A cysteine sits on a strand of HmoA, a heme-degrading monooxygenase from Propionivibrio, and offers its backbone as a hydrogen-bond partner. That strand, a neighbouring loop and a helical stretch form the site our nanobody addresses.

Here is the target: MFKVILKRTVPAGKEKELLALVTQLRIGASGQEGYISGETLHNSAKPEEYVVISIWDSEKSWLDWLASEARIAVQTQIDELLGTPTICESYVYPHMTHTV

And here is the starting nanobody: QVQLVESGGGLVQPGGSLRLSCAASGILSNILAMGWYRQAPGKQRELVARSPFSGSKKYADSVKGRFTISRDNDKSTVYLQMNSLKPEDTAVYYCNIRSRRDGYASVDQSWGQGTQVTVSS

A model of the two together, with the target as the first chain:
């Protein structure tokens, strides 16, 4: 299980166009091997702060999507729309290691 | 900055073989995939083969079973073995590297200068 948090700051007046582009990303991702689910949220106190929670079966599946032509094209449009980069943080369940 | 050096193109008869090489040098970090694209005159650049970091290779339908992408992990070199070449494979072949920016969803691309492959009798 590989969980990705995508954080975006959305200027006032750009919410509708951003959500349309995020919908395009969701549709593309849902066709990828290893995609599990996605949620789009914004901060209740700071509604310009958006987060997408994207869940994949593996890091490999996420990285294959991240590098895809379809995703890069849409993310480029998002970067141009917002004028700031999308922050991407990835998470896995902690492992306990048996050490000497 | 990443520099890509392509080699192995040339003129070959139909049914022949070529092996393309692309050596990557410079600052090589966060590589997601290495691959080959081609562009014939009057056509758009198209994917030929891509080798992601994890080894899930992708091929254009027109080359499946004839072309093989491989990677030399200790030299950051990618190869394209092209067998059973056809006149339709005539194009400029470009090496491509895709890398992520740490902490961001943006992907950077680097391209080689291209190497000509001509399949003609």

Every structure and binding effect we discuss is computed, with nothing measured in a laboratory. Numbering runs sequentially along each chain rather than by an antibody scheme. Swaps are always in the binder, and each mutant is built on the current lead, which stays in place until something beats it.

## Mutant 1: Arg100→Asp, Tyr104→Met

We begin in the binder's CDR3, where Arg100 rests on the target's Leu66, and Tyr104 on its Pro85 and Ile87. The likely effect of these swaps is that predicted binding gets weaker.

Asp100 hardly reaches Leu66, Met104 keeps only Pro85, and binder Ser106 loses its hydrogen bond to target Asp79. Reduced packing probably matters, though we cannot divide the blame.

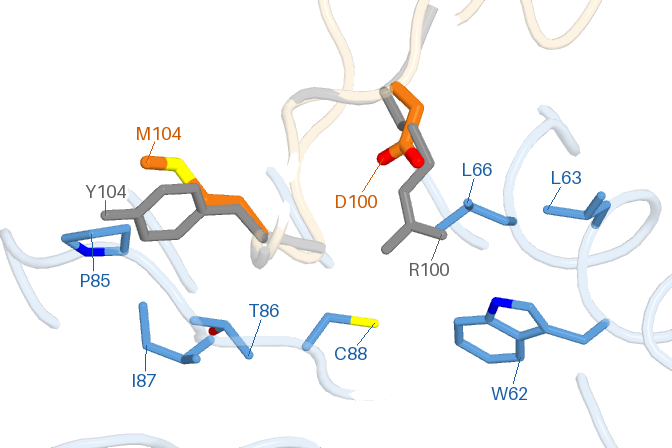
Tyr104→Met and Arg100→Asp near target Leu66, Pro85 and Ile87, with old side chains gray, new ones orange and target residues blue. The close-ups each come from a single predicted structure, whose polar contacts are dashed; the discussion ignores those that don't recur across predictions.

## Mutant 2: Pro52→Thr, Tyr104→Phe

Pro52, in CDR2, just grazes target Asp64, while Tyr104 covers target Pro85 and Ile87. Modelled binding by this mutant surpasses that of the current lead, so we carry both swaps forward.

Phe104 keeps the ring's contacts. Binder Thr52, Ser54 and Ser56 all gain hydrogen bonds to Asp64, and binder Arg50 forms a salt bridge with target Glu69. Hydroxyls gathering around a carboxylate plausibly help, although neither swap is tested alone.

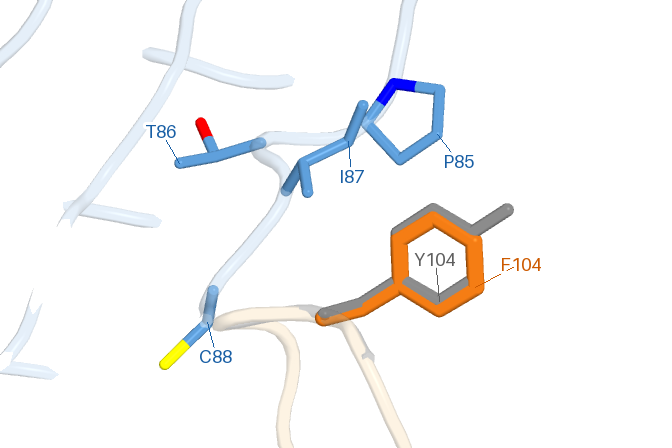
Tyr104→Phe beside target Pro85, Thr86, Ile87 and Cys88.

## Mutant 3: Leu32→Asn, Ser54→Asn, Ala105→Arg

Leu32, in CDR1, lies against target Leu66 and Ala67, and Ser54 meets target Lys60 and Asp64. Ala105 nestles against target Gln75 and Thr86, its backbone bonding to Arg71 and Thr86. Of the two designs, the better predicted binder is the current lead, by far.

The mutant cannot be placed reliably, so we have no contacts to read. Lost hydrophobic packing or crowding by arginine are only guesses.

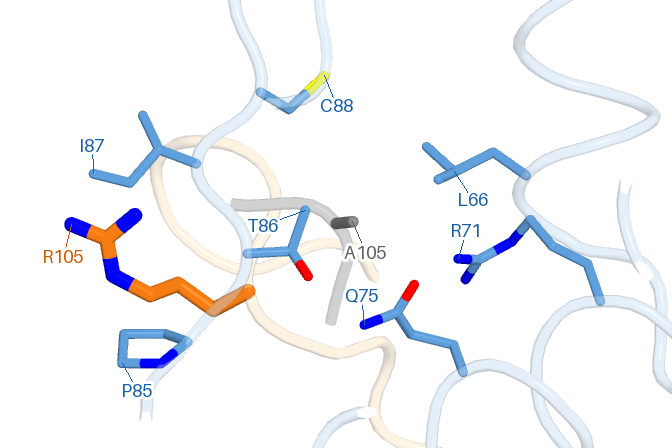
Ala105→Arg near target Arg71, Gln75 and Thr86.

## Mutant 4: Leu32→Val, Arg98→Leu

Leu32 touches target Leu66 and Ala67. Arg98, in CDR3, pairs with the target's Glu69, leans on its Ile72 and bonds to its Ala67 backbone. The expected effect is binding that is neither stronger nor weaker, and we keep the current lead.

Val32 retains Leu66, and Leu98 lies against Ala67 and Ile72. Binder Arg50 takes over the bond to Ala67, which may be why Arg98 seems dispensable.

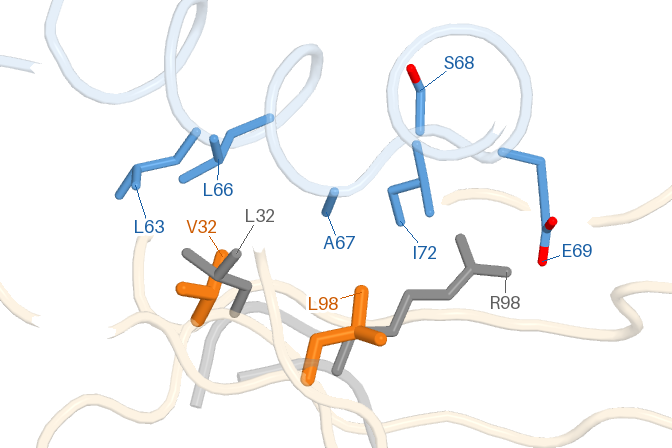
Arg98→Leu and Leu32→Val near target Leu66, Ala67, Glu69 and Ile72.

## Mutant 5: Leu32→Tyr, Ala33→Val

Now take two CDR1 neighbours: Leu32, on target Leu66 and Ala67, and Ala33, which only brushes Ala67. Predicted binding trails far behind that of the current lead.

The new residues touch the same partners, but binder Thr52 loses its bond to target Asp64, and binder Arg98 its packing against target Glu69. Perhaps the added bulk disturbs the surrounding fit.

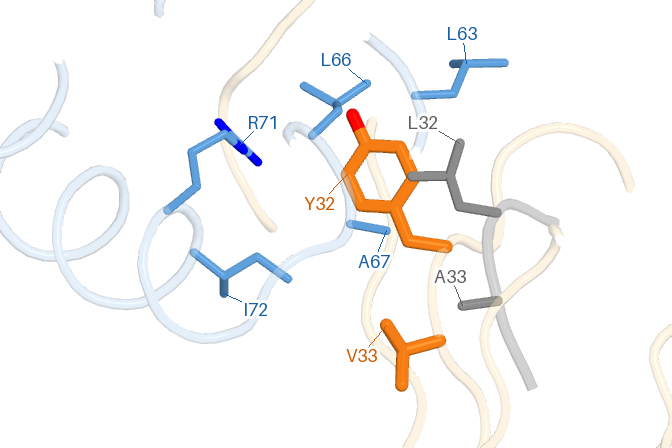
Leu32→Tyr and Ala33→Val near target Leu63, Leu66 and Ala67.

## Mutant 6: Leu32→Tyr, Gly103→Gln, Ala105→Ser

Leu32 again starts on target Leu66 and Ala67, while Gly103 and Ala105 pair backbone to backbone with target Cys88 and Thr86. Between this mutant and the current lead, the prediction strongly favors the lead.

Both pairings survive, and Tyr32 even bonds to Leu66's backbone. However, Ser105 stops touching target Gln75, and binder Thr52 and Ser54 lose their bonds to target Asp64. The gains apparently fail to cover the losses.

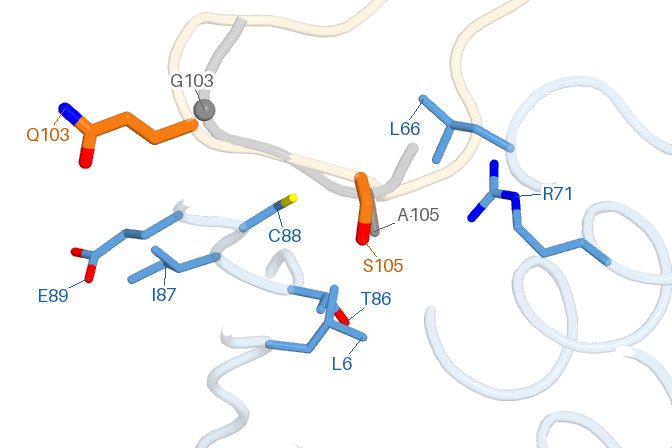
Ala105→Ser and Gly103→Gln near target Arg71, Thr86 and Cys88.

## Mutant 7: Arg98→Gln, Gly103→Leu, Ala105→Ile

Arg98 engages target Ala67, Glu69 and Ile72, while Gly103 and Ala105 hold the target's backbone at Cys88 and Thr86. The computed effect is that binding gets weaker.

Ile105 reaches additional target residues, including Leu6 and Leu66, but gives up the Thr86 backbone bond. Gln98 only skims Ile72. Glu69 loses its polar links to binder Tyr37 and Arg50, though it gains binder Lys58. Extra hydrophobic contact seems a poor exchange here.

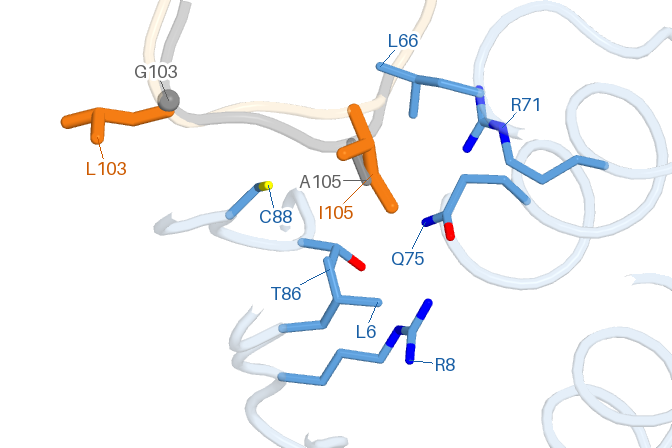
Ala105→Ile and Gly103→Leu near target Leu6, Leu66, Thr86 and Cys88.

## Mutant 8: Ser54→Thr, Arg98→Ile, Val107→Leu

Ser54 meets target Lys60 and Asp64, Arg98 has its salt bridge with target Glu69, and Val107 in CDR3 covers target Leu66 and Ile72. This mutant's predicted binding surpasses that of the current lead, and all three swaps stay.

Thr54 keeps the Asp64 bond and now fits against Lys60, Leu63 and Asp64 of the target, although binder Thr52 loses its own bond there. Leu107 keeps both partners, and Ile98 makes little contact. Threonine's extra methyl is an attractive explanation, but the credit belongs to the set.

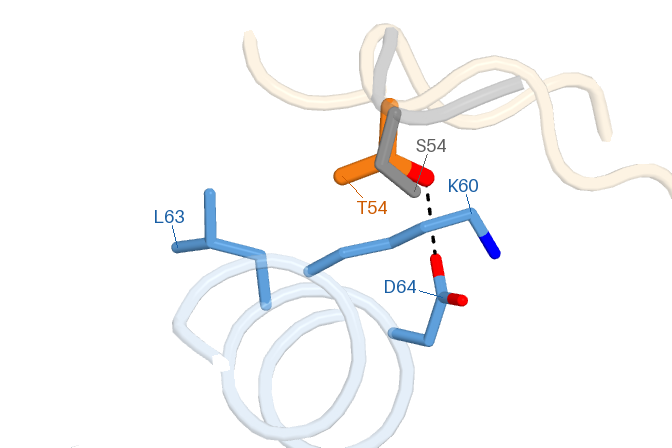
Ser54→Thr beside target Lys60, Leu63 and Asp64.

## Mutant 9: Thr52→Asn, Thr54→Asn, Leu107→Tyr

Thr52 lightly touches target Leu63, Asp64 and Ala67, Thr54 bonds to Asp64, and Leu107 sits on target Leu66 and Ile72. Of the two designs, the current lead is expected to bind far better.

No trustworthy arrangement emerges for the complex. Asparagine lacks threonine's methyl, and tyrosine may overfill leucine's space, but we cannot check either idea.

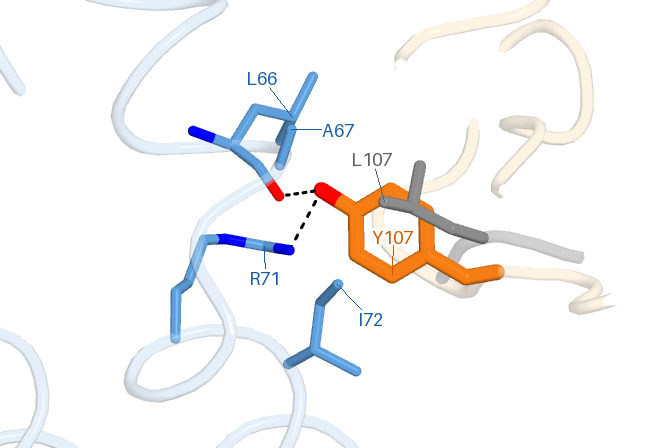
Leu107→Tyr near target Leu66, Arg71 and Ile72.

## Mutant 10: Arg50→His, Ser56→His, Ala105→Ile

In CDR2, Arg50 bonds to the target's Ala67 backbone, and Ser56 to its Lys60 and Asp64. Ala105 holds target Arg71 and Thr86. The likely effect is that modelled binding gets much weaker.

The nanobody shifts. Both histidines bond to Asp64, Ile105 pairs with target Cys88 instead of Thr86, and binder Thr54 leaves target Lys60 and Leu63. The new side chains probably cannot fit the original alignment.

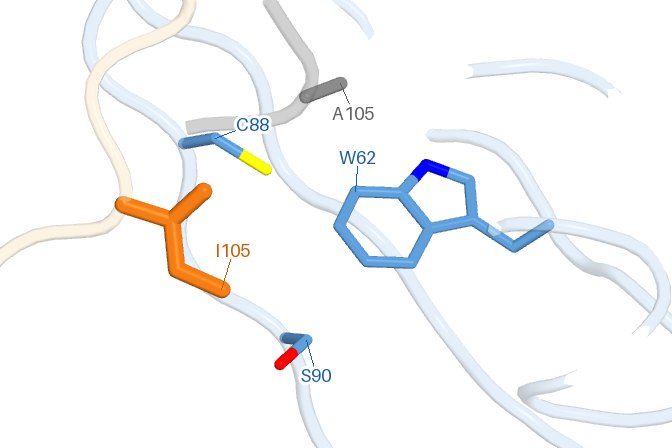
Ala105→Ile near target Trp62, Cys88 and Ser90, with the old binder laid onto the new pose.

## Mutant 11: Thr54→Trp, Ala105→Tyr, Ser106→Trp

Here three small residues become aromatic. Thr54 touches target Lys60, Leu63 and Asp64, Ala105 touches target Gln75 and Thr86, and Ser106 bonds to target Asp79. Computed binding falls far short of the current lead's.

Trp54 keeps its partners, and Tyr105 adds several, including target Trp62 and Trp65. Yet the Asp79 bond disappears, binder Leu32 leaves target Leu63 and Ala67, and binder Ser56 loses its Lys60 bond. Filling one spot may pry others apart.

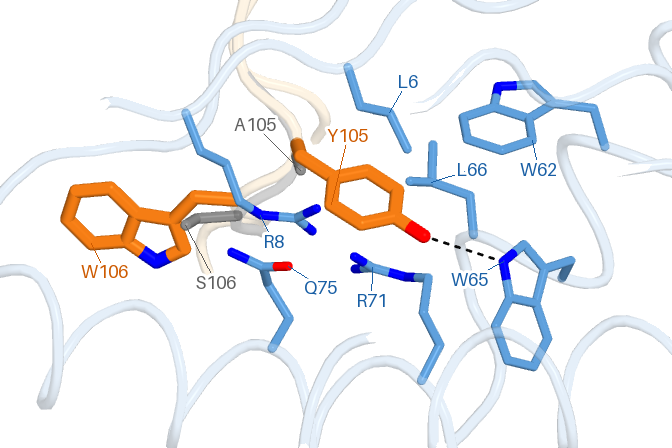
Ala105→Tyr and Ser106→Trp near target Trp62, Trp65, Arg71 and Gln75.

## Mutant 12: Arg50→His, Thr54→His, Phe104→Tyr

Arg50 bonds to target Ala67, Thr54 spans target Lys60, Leu63 and Asp64, and Phe104 covers target Pro85 and Ile87. The better predicted binder is the current lead, by a wide margin.

His50 touches Ala67 without bonding, His54 keeps only Leu63, and Tyr104 preserves the ring's contacts. The two missing CDR2 hydrogen bonds are our likeliest suspects.

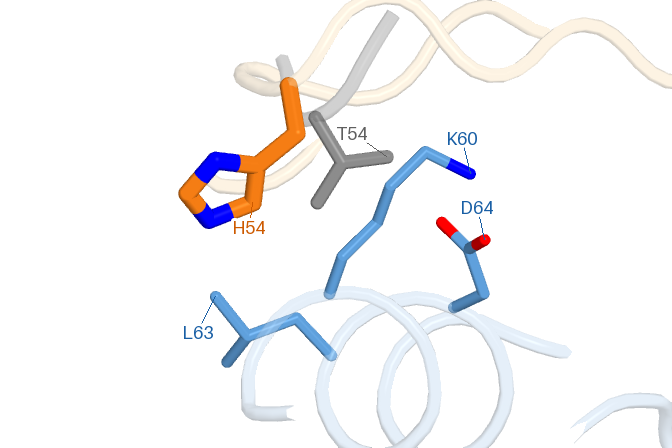
Thr54→His beside target Lys60, Leu63 and Asp64.

## Mutant 13: Leu32→Phe, Ile98→Val

Leu32 now lies across target Leu63, Leu66 and Ala67, while Ile98 just brushes target Ala67 and Ile72. The expected effect is that binding weakens greatly.

The binder moves. Phe32 misses Leu63, Val98 has no lasting contact, binder Arg50 loses its Ala67 bond, and binder Thr54 sheds packing. As with tyrosine earlier, a ring at position 32 may be too bulky.

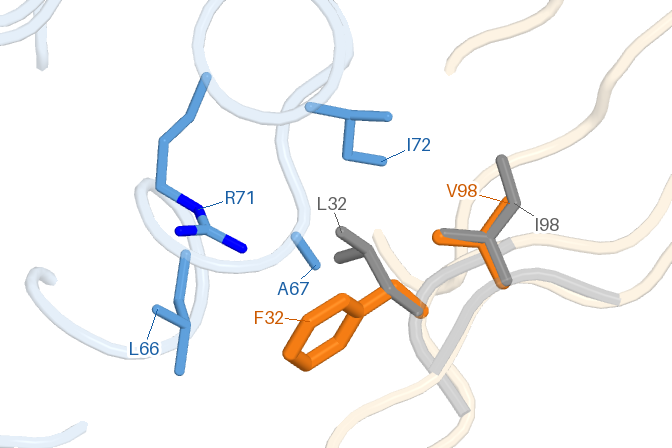
Leu32→Phe and Ile98→Val near target Leu66, Ala67 and Ile72, with the old binder laid onto the new pose.

## Mutant 14: Leu32→Phe, Thr54→Ala, Ser106→Asp

Leu32 covers the target's Leu63, Leu66 and Ala67, while Thr54 and Ser106 bond to its Asp64 and Asp79. Predicted binding lags far behind that of the current lead.

We get no dependable structure. Chemistry suggests that alanine forfeits a hydrogen bond and that Asp106 repels Asp79, but this remains inference.

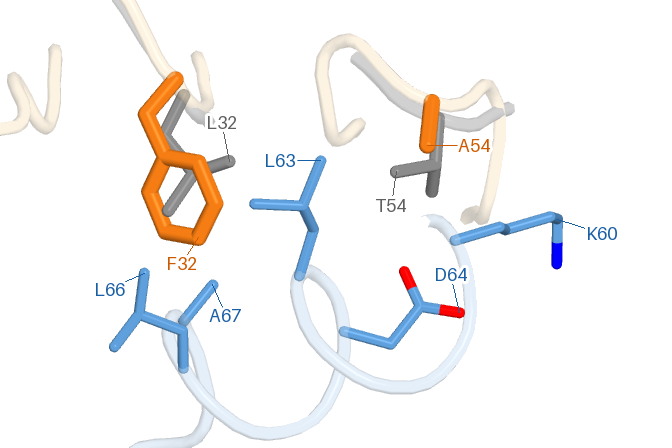
Leu32→Phe and Thr54→Ala near target Leu63, Asp64 and Leu66.

## Mutant 15: Thr54→Ser, Phe104→Tyr

Both swaps restore starting residues. Thr54 touches target Lys60, Leu63 and Asp64, and Phe104 touches target Pro85 and Ile87. Of the two designs, the current lead is modelled as the better binder.

Ser54 keeps the Asp64 bond, and binder Thr52 regains one, but Ser54 nestles only against Lys60. Since Tyr104 keeps both partners, the missing methyl is the more visible explanation, though we cannot exclude tyrosine's hydroxyl.

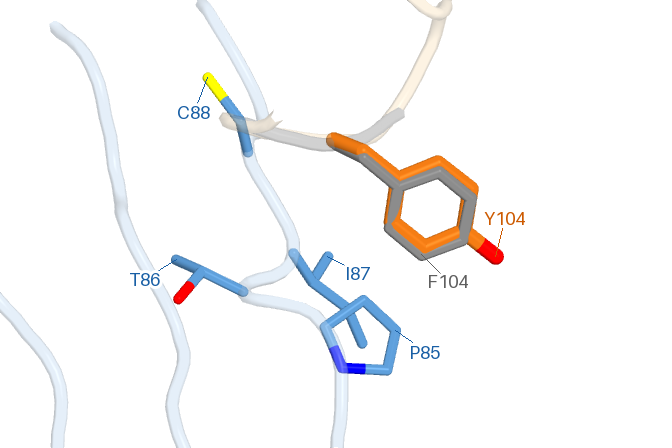
Phe104→Tyr beside target Pro85 and Ile87.

## Mutant 16: Ala33→Ile, Thr52→Ile

Both old residues make only glancing contact, Ala33 with target Ala67, and Thr52 with target Leu63, Asp64 and Ala67. The predicted effect is much weaker binding.

Neither isoleucine finds real packing. Binder Ser106 gains contacts, but binder Ser56 loses its bonds to target Lys60 and Asp64, and binder Leu32 leaves Leu63. These positions may need to stay compact so that their neighbours can reach.

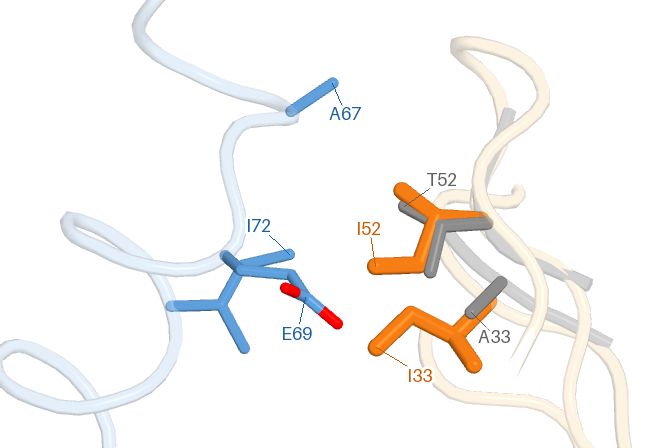
Thr52→Ile and Ala33→Ile near target Ala67, Glu69 and Ile72, with the old binder laid onto the new pose.

## Mutant 17: Lys58→Tyr

Lys58, in CDR2, has no persistent contact with the target. Computed binding by this mutant surpasses that of the current lead, so we keep the swap.

Tyr58 makes no persistent contact either, but the binder's framework residue Leu47 now settles against target Glu69. The benefit may be indirect, and the contacts do not fully explain it.

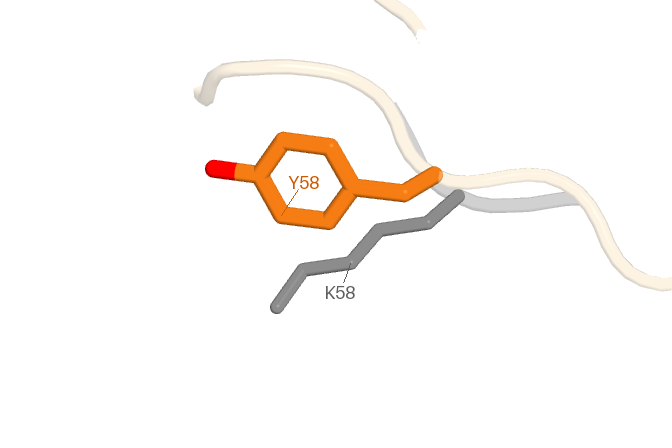
Lys58→Tyr, with no target residue close enough to be drawn.

## What this target wants

Our best design carries Pro52→Thr, Ser54→Thr, Lys58→Tyr, Arg98→Ile, Tyr104→Phe and Val107→Leu, and is predicted to bind far better than the start.

Here is its sequence: QVQLVESGGGLVQPGGSLRLSCAASGILSNILAMGWYRQAPGKQRELVARSTFTGSKYYADSVKGRFTISRDNDKSTVYLQMNSLKPEDTAVYYCNIISRRDGFASLDQSWGQGTQVTVSS

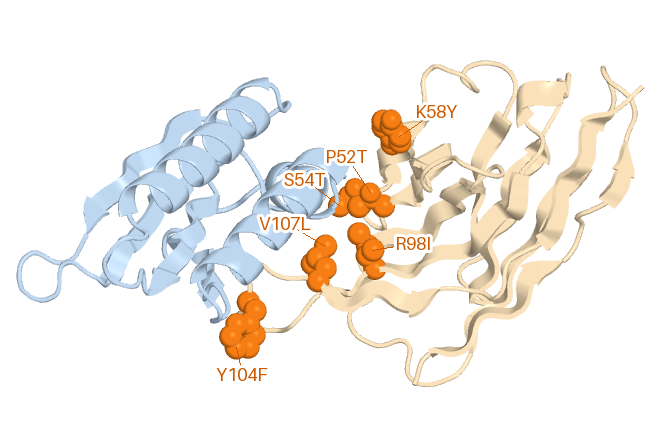
The final complex, with the target pale blue, the binder pale orange and side chains that differ from the start as orange spheres.

So what do the predictions favor? Along the target's loop and strand, they favor backbone pairing from binder Gly103 and a small Ala105, with Phe104 over target Pro85 and Ile87. On the helical surface, they favor medium aliphatic side chains, binder Leu32 and Leu107, around target Leu66.

They also favor small hydroxyl residues facing the target's aspartates: Thr54 and Ser56 at Asp64, and Ser106 at Asp79. Binder Tyr37, Leu47 and Arg50 surround target Glu69, apparently freeing position 98 to be aliphatic, while tyrosine is preferred to lysine at 58.

In the binder, the predictions discourage rings at 32, larger residues at 33 or 105, histidine at 50, and giving up those hydroxyls. Most swaps travel in groups, so take these as tendencies. The recurring one is that extra bulk rarely pays when it costs existing hydrogen bonds.